The target was large ribosomal subunit protein uL1.

Target sequence: MQQEIMEAVKKAKELSRPRNFTQSMDVILNIKDLDVNKPENRFDEEVSLPNGRGKDVKIAVIADGELALQAKNAGADLVITKDELEELGKNRKEAKKLANQYEFFVAQADMMPLVGRFMGPVLGPRKKMPKPVPATINPEPILNKLRDTVKVRIKDQPVVHTVVGTEDMDDEKLAENIEAVLQTIDRKLEKGRNQLKSMYVKTTMGPVVRVI

Starting minibinder: DREEYERLMKEAYEKAKKNLEKYSKKLGKKVLKLYKKVVKMYDYEDAFYVVFFAFMKEMKKAGSEELYKAAEQSFLPFARVLNKFMARELLAQ

The two are predicted to dock like this:
């Protein structure tokens, strides 16, 4: 089962032209027999990849006090305090820039009304409303988990396109990550992976390679 | 712990009802409907989002700063309960 995926990943790397940066490895799943006009057939699942994503995921933490300090020490890419959040509410252009730049947002739970007020108009439409966390917890485990997390999403077309790692990861580790995405498909779709019309892999800038 | 969650959620509902129904009977009914949904939930993070988005919708509709703040203050009792149980889950791993 993994052999076909590993061979396709190897070929995708071979067909990919070298770049000055490390390219992601993507999987593309086309789903058959799924009516995306029915809301129950849409989903947005967070999937923790067993071998990680291989590159930095930008995470912003909205917090004050001790949680803000602990988030900084745990390596959050940005910490937004209450005062900074209020200033972002006055500058829609900068708020949009941050909303696009950071993949995941985490917020102190008691600050969520302020987040809704000042960043809701930019985060809501992007499906990036923060994960609420208690002010009293150590944020490091949540941040570490998010660094390995991808979104497996079906929105307005019966297609999943997600990152499963980087081109410098072992082919076997990439195949294991792809299998984790397929397990999510098995859980979320009525017939699971039997509803796959096709499956492709590619590096960011490289050509697609068909697996199924 | 299920009994404690249900008791605390009822207390949160009563506080929110008292605060909001003086503005309209319709708001009191909306809080009851919300409470009945979330008191039965076992995923506390999902419950937090359900409560949060319900109150965000009311704050967006508010025609005055007074009503906006009342909706915000009515959210906090629910958030406090959910925050407590989310923290317990994180500590238990």
């Amino acid at each position: 089962m993994q052999q076909e995926i590993m061979e396709a990943v190897k070929k995708a790397k071979e067909l990919s032209r070298p770049r000055n940066f490390t390219q992601s490895m993507d999987v593309i799943l086309n789903i058959k027999d799924l009516d995306v006009n029915k809301p129950e057939n849409r989903f947005d699942e967070e999937v923790s990849l067993p071998n990680g994503r291989g590159k930095d995921v930008k995470i912003a933490v909205i917090a004050d006090g001790e949680l803000a300090l602990q988030a900084k020490n745990a390596g959050a890419d940005l910490v937004i305090t209450k005062d900074e959040l209020e200033e972002l509410g006055k500058n829609r252009k900068e708020a949009k820039k941050l909303a696009n730049q950071y993949e995941f947002f985490v917020a102190q739970a008691d600050m969520m009304p302020l987040v809704g007020r000042f960043m809701g108009p930019v985060l809501g439409p992007r499906k990036k409303m923060p994960k609420p966390v208690p002010a009293t917890i150590n944020p490091e485990p949540i941040l570490n988990k998010l660094r390995d997390t991808v979104k497996v999403r079906i929105k307005d077309q019966p297609v999943v396109h997600t990152v499963v790692g980087t081109e410098d990861m072992d082919d076997e580790k990439l195949a294991e990550n792809i299998e984790a995405v397929l397990q999510t498909i098995d859980r979320k779709l009525e017939k699971g992976r039997n509803q796959l019309k096709s499956m492709y892999v590619k590096t960011t800038m490289g050509p697609v390679v068909r697996v199924i | 712990d299920r009994e404690e969650y249900e008791r605390l959620m009822k207390e949160a509902y009563e506080k929110a009802k008292k605060n909001l129904e003086k503005y309209s009977k319709k708001l009191g009914k909306k809080v009851l409907k919300l409470y009945k949904k979330v008191v039965k939930m076992y995923d506390y993070e999902d419950a937090f989002y359900v409560v949060f988005f319900a109150f965000m919708k009311e704050m967006k509709k508010a025609g005055s700063e007074e009503l906006y703040k009342a909706a915000e203050q009515s959210f906090l009792p629910f958030a406090r309960v959910l925050n407590k149980f989310m923290a317990r889950e994180l500590l238990a791993q």

The structures and binding effects described here, however plausible, were only predicted, never measured.

After p.Phe48Ala, the binder likely bound far more loosely than the starting design. Phe48, on the binder's third helix, had rested against target Ala109, Met112 and Pro132, and with alanine there no reliable binding arrangement emerged. A methyl group probably could not cover the nonpolar surface that the ring had buried.

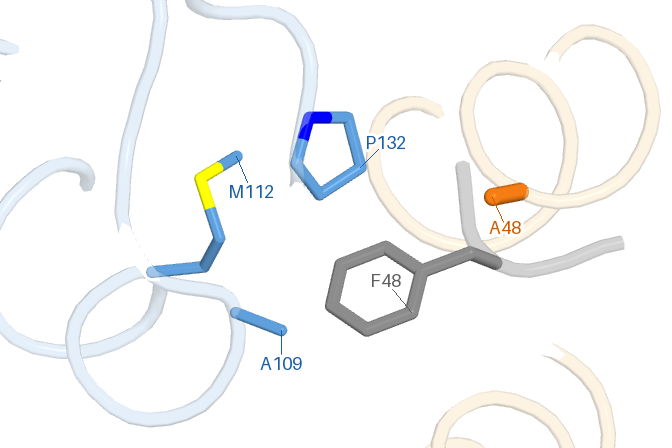
The p.Phe48Ala substitution, with the old side chain in gray, the new one in orange, and target Ala109, Met112 and Pro132 in blue. These views use one predicted model apiece and draw its polar contacts as dashes; the text counts only contacts that most of the models share.

The p.Asn83Leu mutant's predicted engagement with the target faded, so the starting design remained the current lead. On the fourth helix, Asn83 had touched target Pro134. Leucine reached target Ala109 and Pro132 instead, while binder Phe48 lost its contact with Ala109, suggesting that the bulkier side chain competed with a neighbor for the same surface.

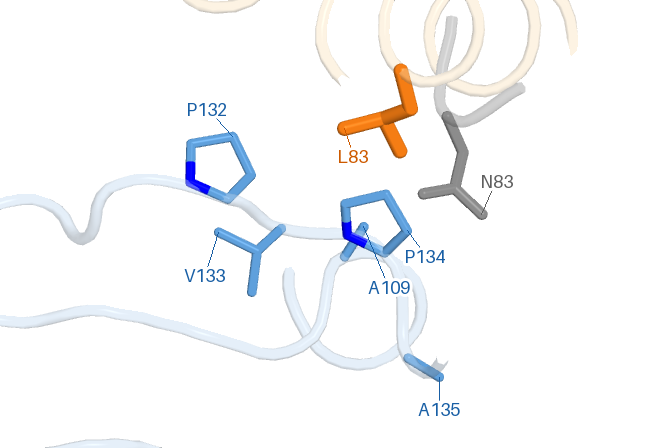
The p.Asn83Leu substitution beside target Ala109 and Pro132 through Ala135.

For the p.Phe53Tyr mutant, the computed strength of binding grew, and it became the current lead. Either ring at this third-helix position lay against target Met129, but binder Phe52 now also met target Gly116, and binder Glu65 formed a salt bridge with target Arg117. The added hydroxyl showed no hydrogen bond to the target, so the benefit may have been indirect.

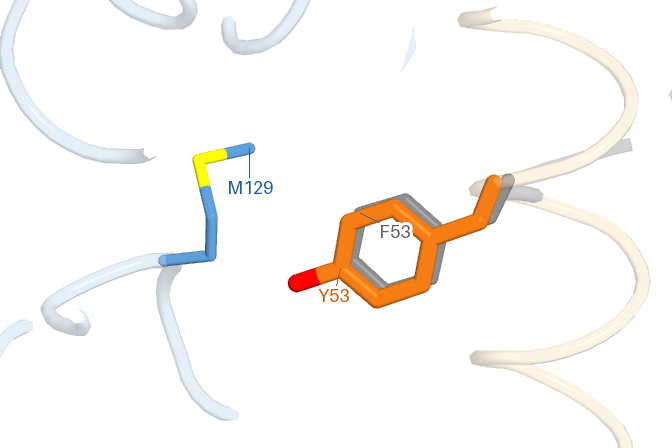
The p.Phe53Tyr substitution next to target Met129.

In the model, the p.Asn83Thr mutant seemed to bind far less strongly than the current lead. Asparagine had leaned on target Pro134, whereas the threonine version could not be placed on the target with confidence. Threonine branches close to the backbone, which can strain a helix, but the contacts did not explain so large a loss.

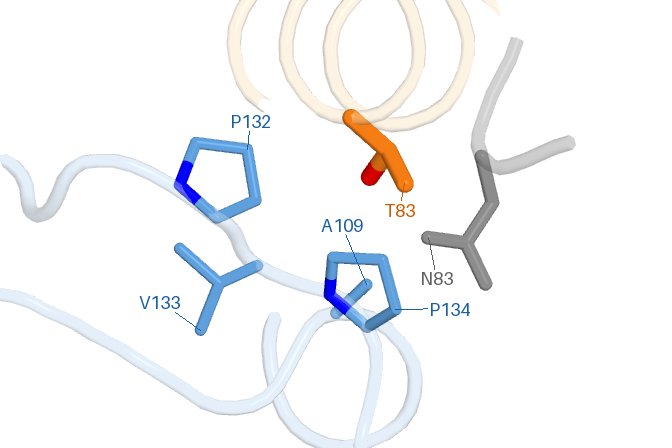
The p.Asn83Thr substitution with target Ala109, Pro132, Val133 and Pro134.

Predicted affinity following p.Glu45Leu/p.Phe48His fell sharply relative to the current lead. On the third helix, Glu45 had paired with target Lys131 and touched Pro132, while Phe48 covered target Ala109, Met112 and Pro132. No convincing complex remained. Losing the charge pair or putting a polar ring on a hydrophobic patch could each have been responsible.

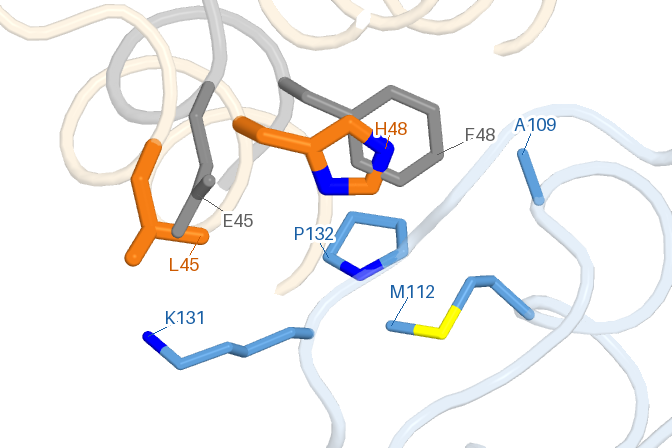
The p.Glu45Leu/p.Phe48His substitutions facing target Ala109, Met112, Lys131 and Pro132.

Following p.Phe55Tyr, the binder was expected to bind more weakly than the current lead. Neither residue at this third-helix position kept up contact with the target, so the interface offered no direct explanation. The hydroxyl may have been awkward to accommodate within the binder's own fold.

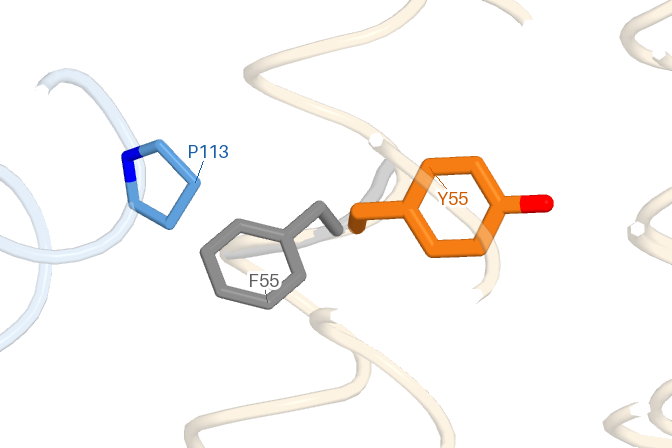
The p.Phe55Tyr substitution, shown with target Pro113.

After p.Tyr49His/p.Met86Val, the modelled binder held on much more loosely than the current lead, with no well-defined bound position. Tyr49, on the third helix, had hydrogen-bonded to the backbone of target Pro130 and lain against Pro132, while Met86, on the fourth, touched target Pro134. Both replacements were shorter, and either might have failed to reach its partner.

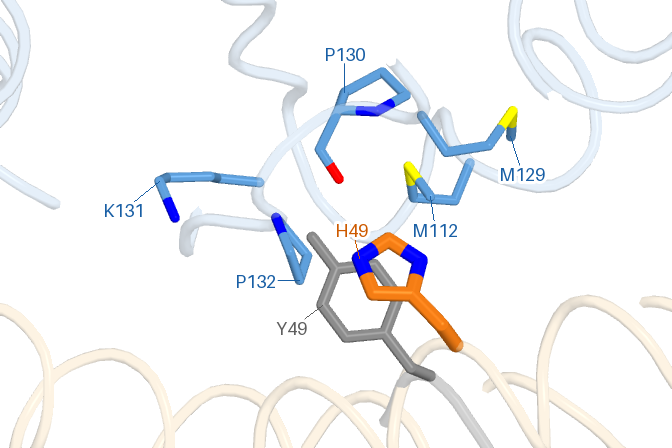
The p.Tyr49His substitution near target Met112 and Met129 through Pro132.

The p.Tyr68Trp/p.Glu72Gly mutant's computed engagement faded badly. On the fourth helix, Tyr68 had lain along target Arg117, and Glu72 had only grazed target Pro113. The mutant gave no trustworthy complex. The larger indole may have fitted poorly, or glycine may have loosened the helix.

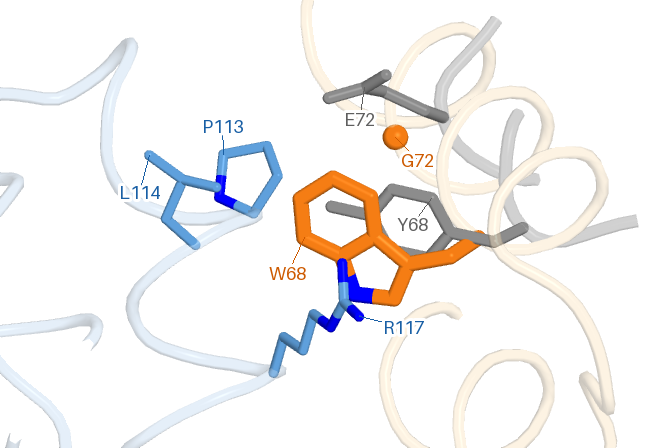
The p.Tyr68Trp/p.Glu72Gly substitutions with target Pro113, Leu114 and Arg117.

For the p.Ala71Leu/p.Ala87Glu mutant, predicted binding strength shrank greatly, and its placement became uncertain. Of these two fourth-helix alanines, Ala71 had no lasting target contact, while Ala87 sat against target Pro134. A carboxylate would probably suit that nonpolar ring poorly, though crowding by Leu71 inside the binder could also have contributed.

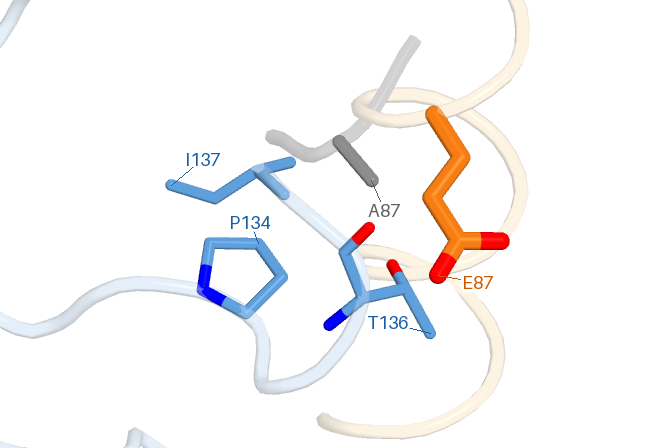
The p.Ala87Glu substitution, overlaid on the earlier design's pose, with target Pro134, Thr136 and Ile137.

The p.Lys40Gly/p.Asn83Thr mutant seemed, by prediction, to bind more strongly than the current lead, and both substitutions were carried forward. Position 40, on the second helix, had no persistent target contact before or after. Where Asn83 had touched only target Pro134, threonine nestled among Ala109, Pro132, Val133 and Pro134. Binder Leu76, Met86 and Leu90 gained contacts with target Asp110, Pro132 and Lys145, respectively, while binder Glu45 and Tyr49 let go of Pro132, and Phe48 of Ala109.

Packing thus shifted toward the fourth helix. Since p.Asn83Thr alone had done so poorly in the same background, Gly40 evidently mattered, perhaps by letting the helices settle differently, although it was never tried by itself.

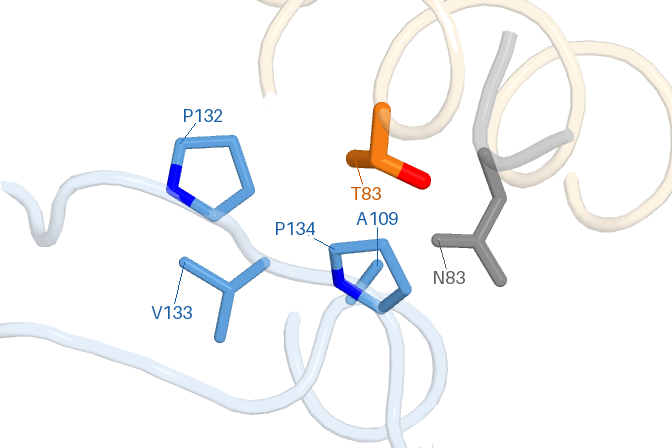
The p.Asn83Thr substitution among target Ala109, Pro132, Val133 and Pro134.

Measured against this new lead, the affinity predicted for p.Phe52Ser decreased steeply. Phe52, on the third helix, had covered target Met112 and Met129, whereas serine met Gly116 and the binder shifted. Binder Leu76 gained contact with target Pro113, but binder Tyr49 lost its hydrogen bond to target Pro130, and binder Met56 and Met59 left target Gly116 and Pro113. The ring's fit against the two methionines probably held the wider interface in register.

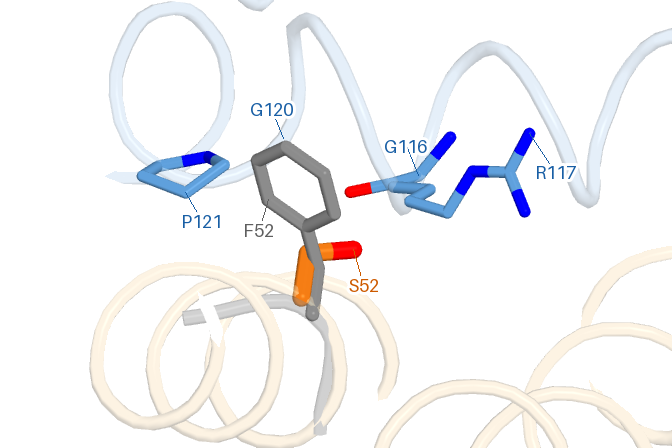
The p.Phe52Ser substitution, with the old binder overlaid on the new pose, near target Gly116, Arg117, Gly120 and Pro121.

Following p.Phe52Met/p.Phe75His, the binder was predicted to bind much more weakly, and no dependable complex was found. Phe52 had contacted target Met112 and Met129, and Phe75, on the fourth helix, target Met112 and Pro113. Trading both rings around Met112 for a flexible chain and a polar imidazole plausibly undid that hydrophobic cluster, though their separate effects were unknown.

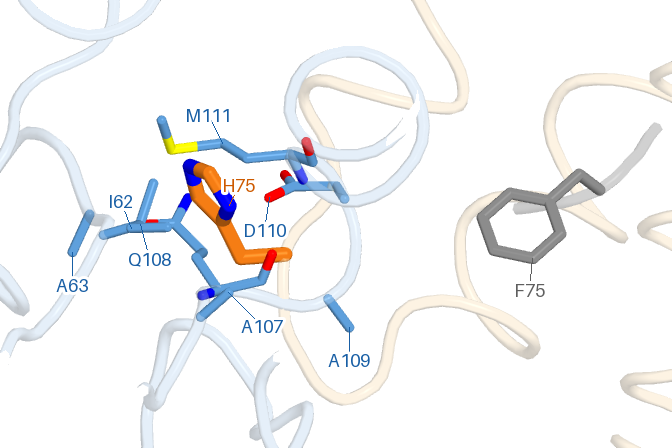
The p.Phe75His substitution, overlaid on the earlier design's pose, with target Ile62, Ala63 and Ala107 through Met111.

After p.Phe55Tyr, now made alongside Gly40 and Thr83, modelled binding was far looser than for the current lead. Position 55 again had no stable contact with the target, but binder Met59, one turn along, lost touch with target Pro113. This suggested an indirect disturbance of neighboring side chains.

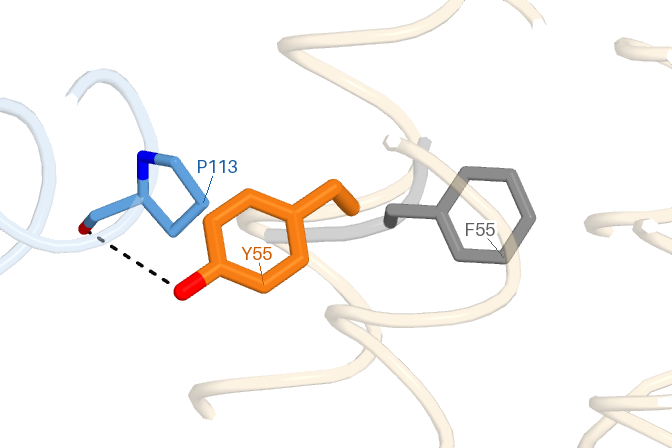
The p.Phe55Tyr substitution and target Pro113.

The p.Ala87Val mutant's expected engagement with the target dropped markedly. Valine kept alanine's contact with target Pro134 and added Ile137, but binder Leu91 lost its own contact with Ile137. The extra bulk may have propped the end of the helix away from the target.

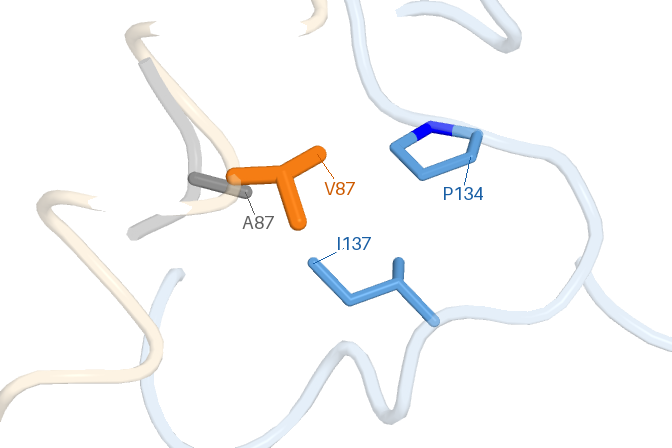
The p.Ala87Val substitution beside target Pro134 and Ile137.

For the p.Phe52Tyr/p.Phe75His mutant, computed binding strength shrank severely, leaving no credible bound arrangement. Both substitutions brought polar groups to where phenylalanines had met target Met112, Pro113 and Met129, and burying those groups was probably costly. Both mutants containing His75 fared badly, but neither isolated its effect.

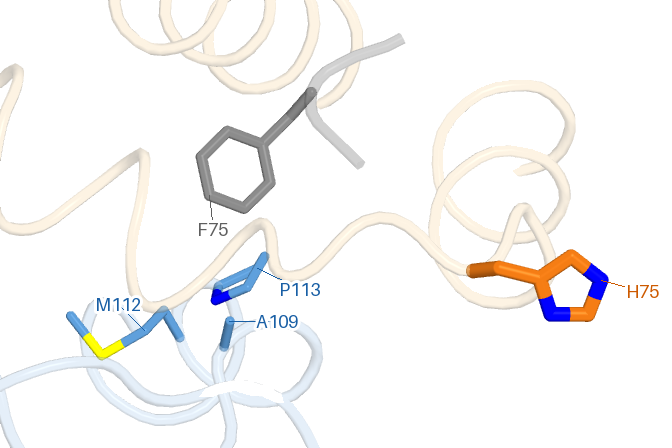
The p.Phe75His substitution, overlaid on the earlier design's pose, with target Ala109, Met112 and Pro113.

The p.Thr83Val mutant appeared in the model to bind far less strongly than the current lead. Valine retained contacts with target Ala109, Pro132 and Pro134 but lost Val133. The binder moved, and its Met86 reached target Lys131. Because valine is nearly the same shape as threonine, the hydroxyl probably mattered, although no hydrogen bond from it to the target was seen.

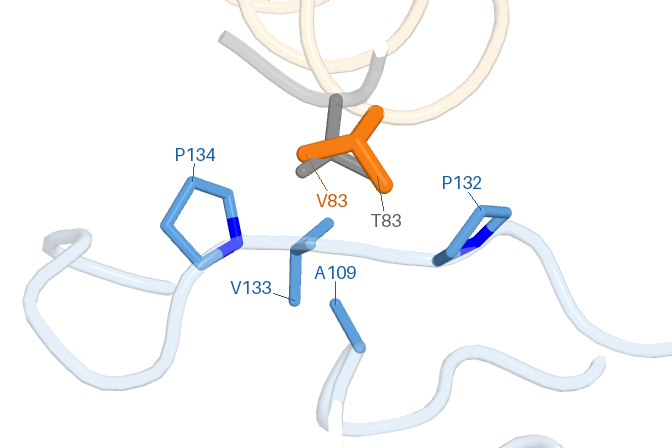
The p.Thr83Val substitution against target Ala109, Pro132, Val133 and Pro134.

Predicted affinity following p.Leu76Asn/p.Thr83Leu fell far below that of the current lead, and the binder could not be reliably positioned. On the fourth helix, Leu76 had rested on target Asp110, and Thr83 had fitted against target Ala109 and Pro132 through Pro134. Leucine may again have been too bulky at position 83, while asparagine could have cost both packing and helix stability.

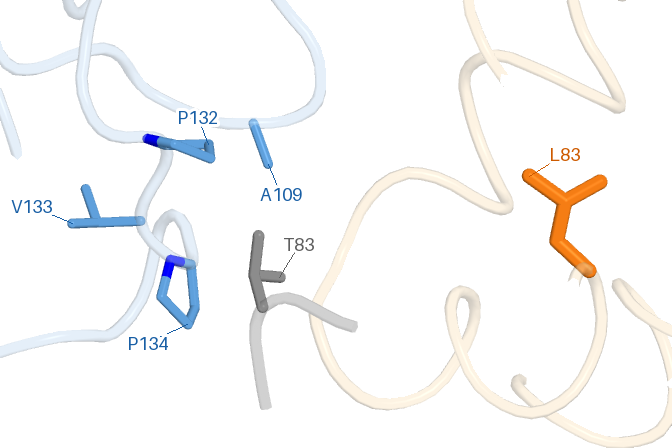
The p.Thr83Leu substitution, overlaid on the earlier design's pose, with target Ala109, Pro132, Val133 and Pro134.

The best design overall was p.Lys40Gly/p.Phe53Tyr/p.Asn83Thr, which had a confidently modelled interface and was predicted to bind far better than the start.

Final sequence: DREEYERLMKEAYEKAKKNLEKYSKKLGKKVLKLYKKVVGMYDYEDAFYVVFYAFMKEMKKAGSEELYKAAEQSFLPFARVLTKFMARELLAQ

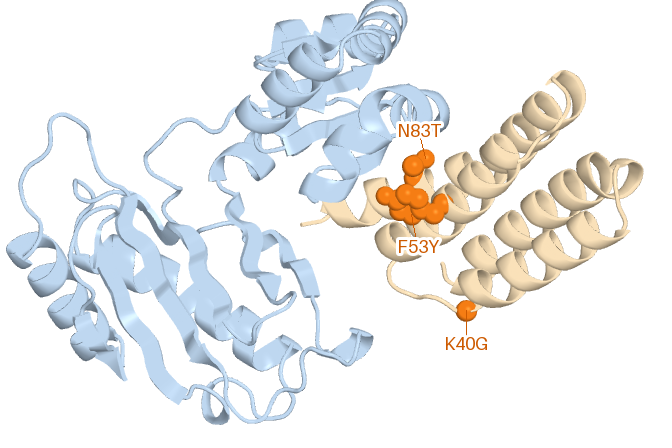
The whole final complex, with the target in pale blue, the binder in pale orange and the side chains that differ from the start as orange spheres.

The predictions favored a binder that laid two helices across a largely nonpolar target surface. At its center, binder Phe48, Phe52 and Phe75 surrounded target Met112 and reached Pro132, Met129 and Pro113, respectively. Beside them, binder Glu45 paired with target Lys131, and binder Tyr49 hydrogen-bonded to the target backbone at Met129 and Pro130, though positions 45, 49 and 75 were never changed alone. Near target Pro134, compact side chains were preferred: alanine at 87 and threonine at 83, the latter only together with Gly40. Tyrosine was favored at 53, but phenylalanine at 55. The predictions argued against making the central rings smaller or more polar, and against adding bulk at 83 or 87, even where it created a new contact.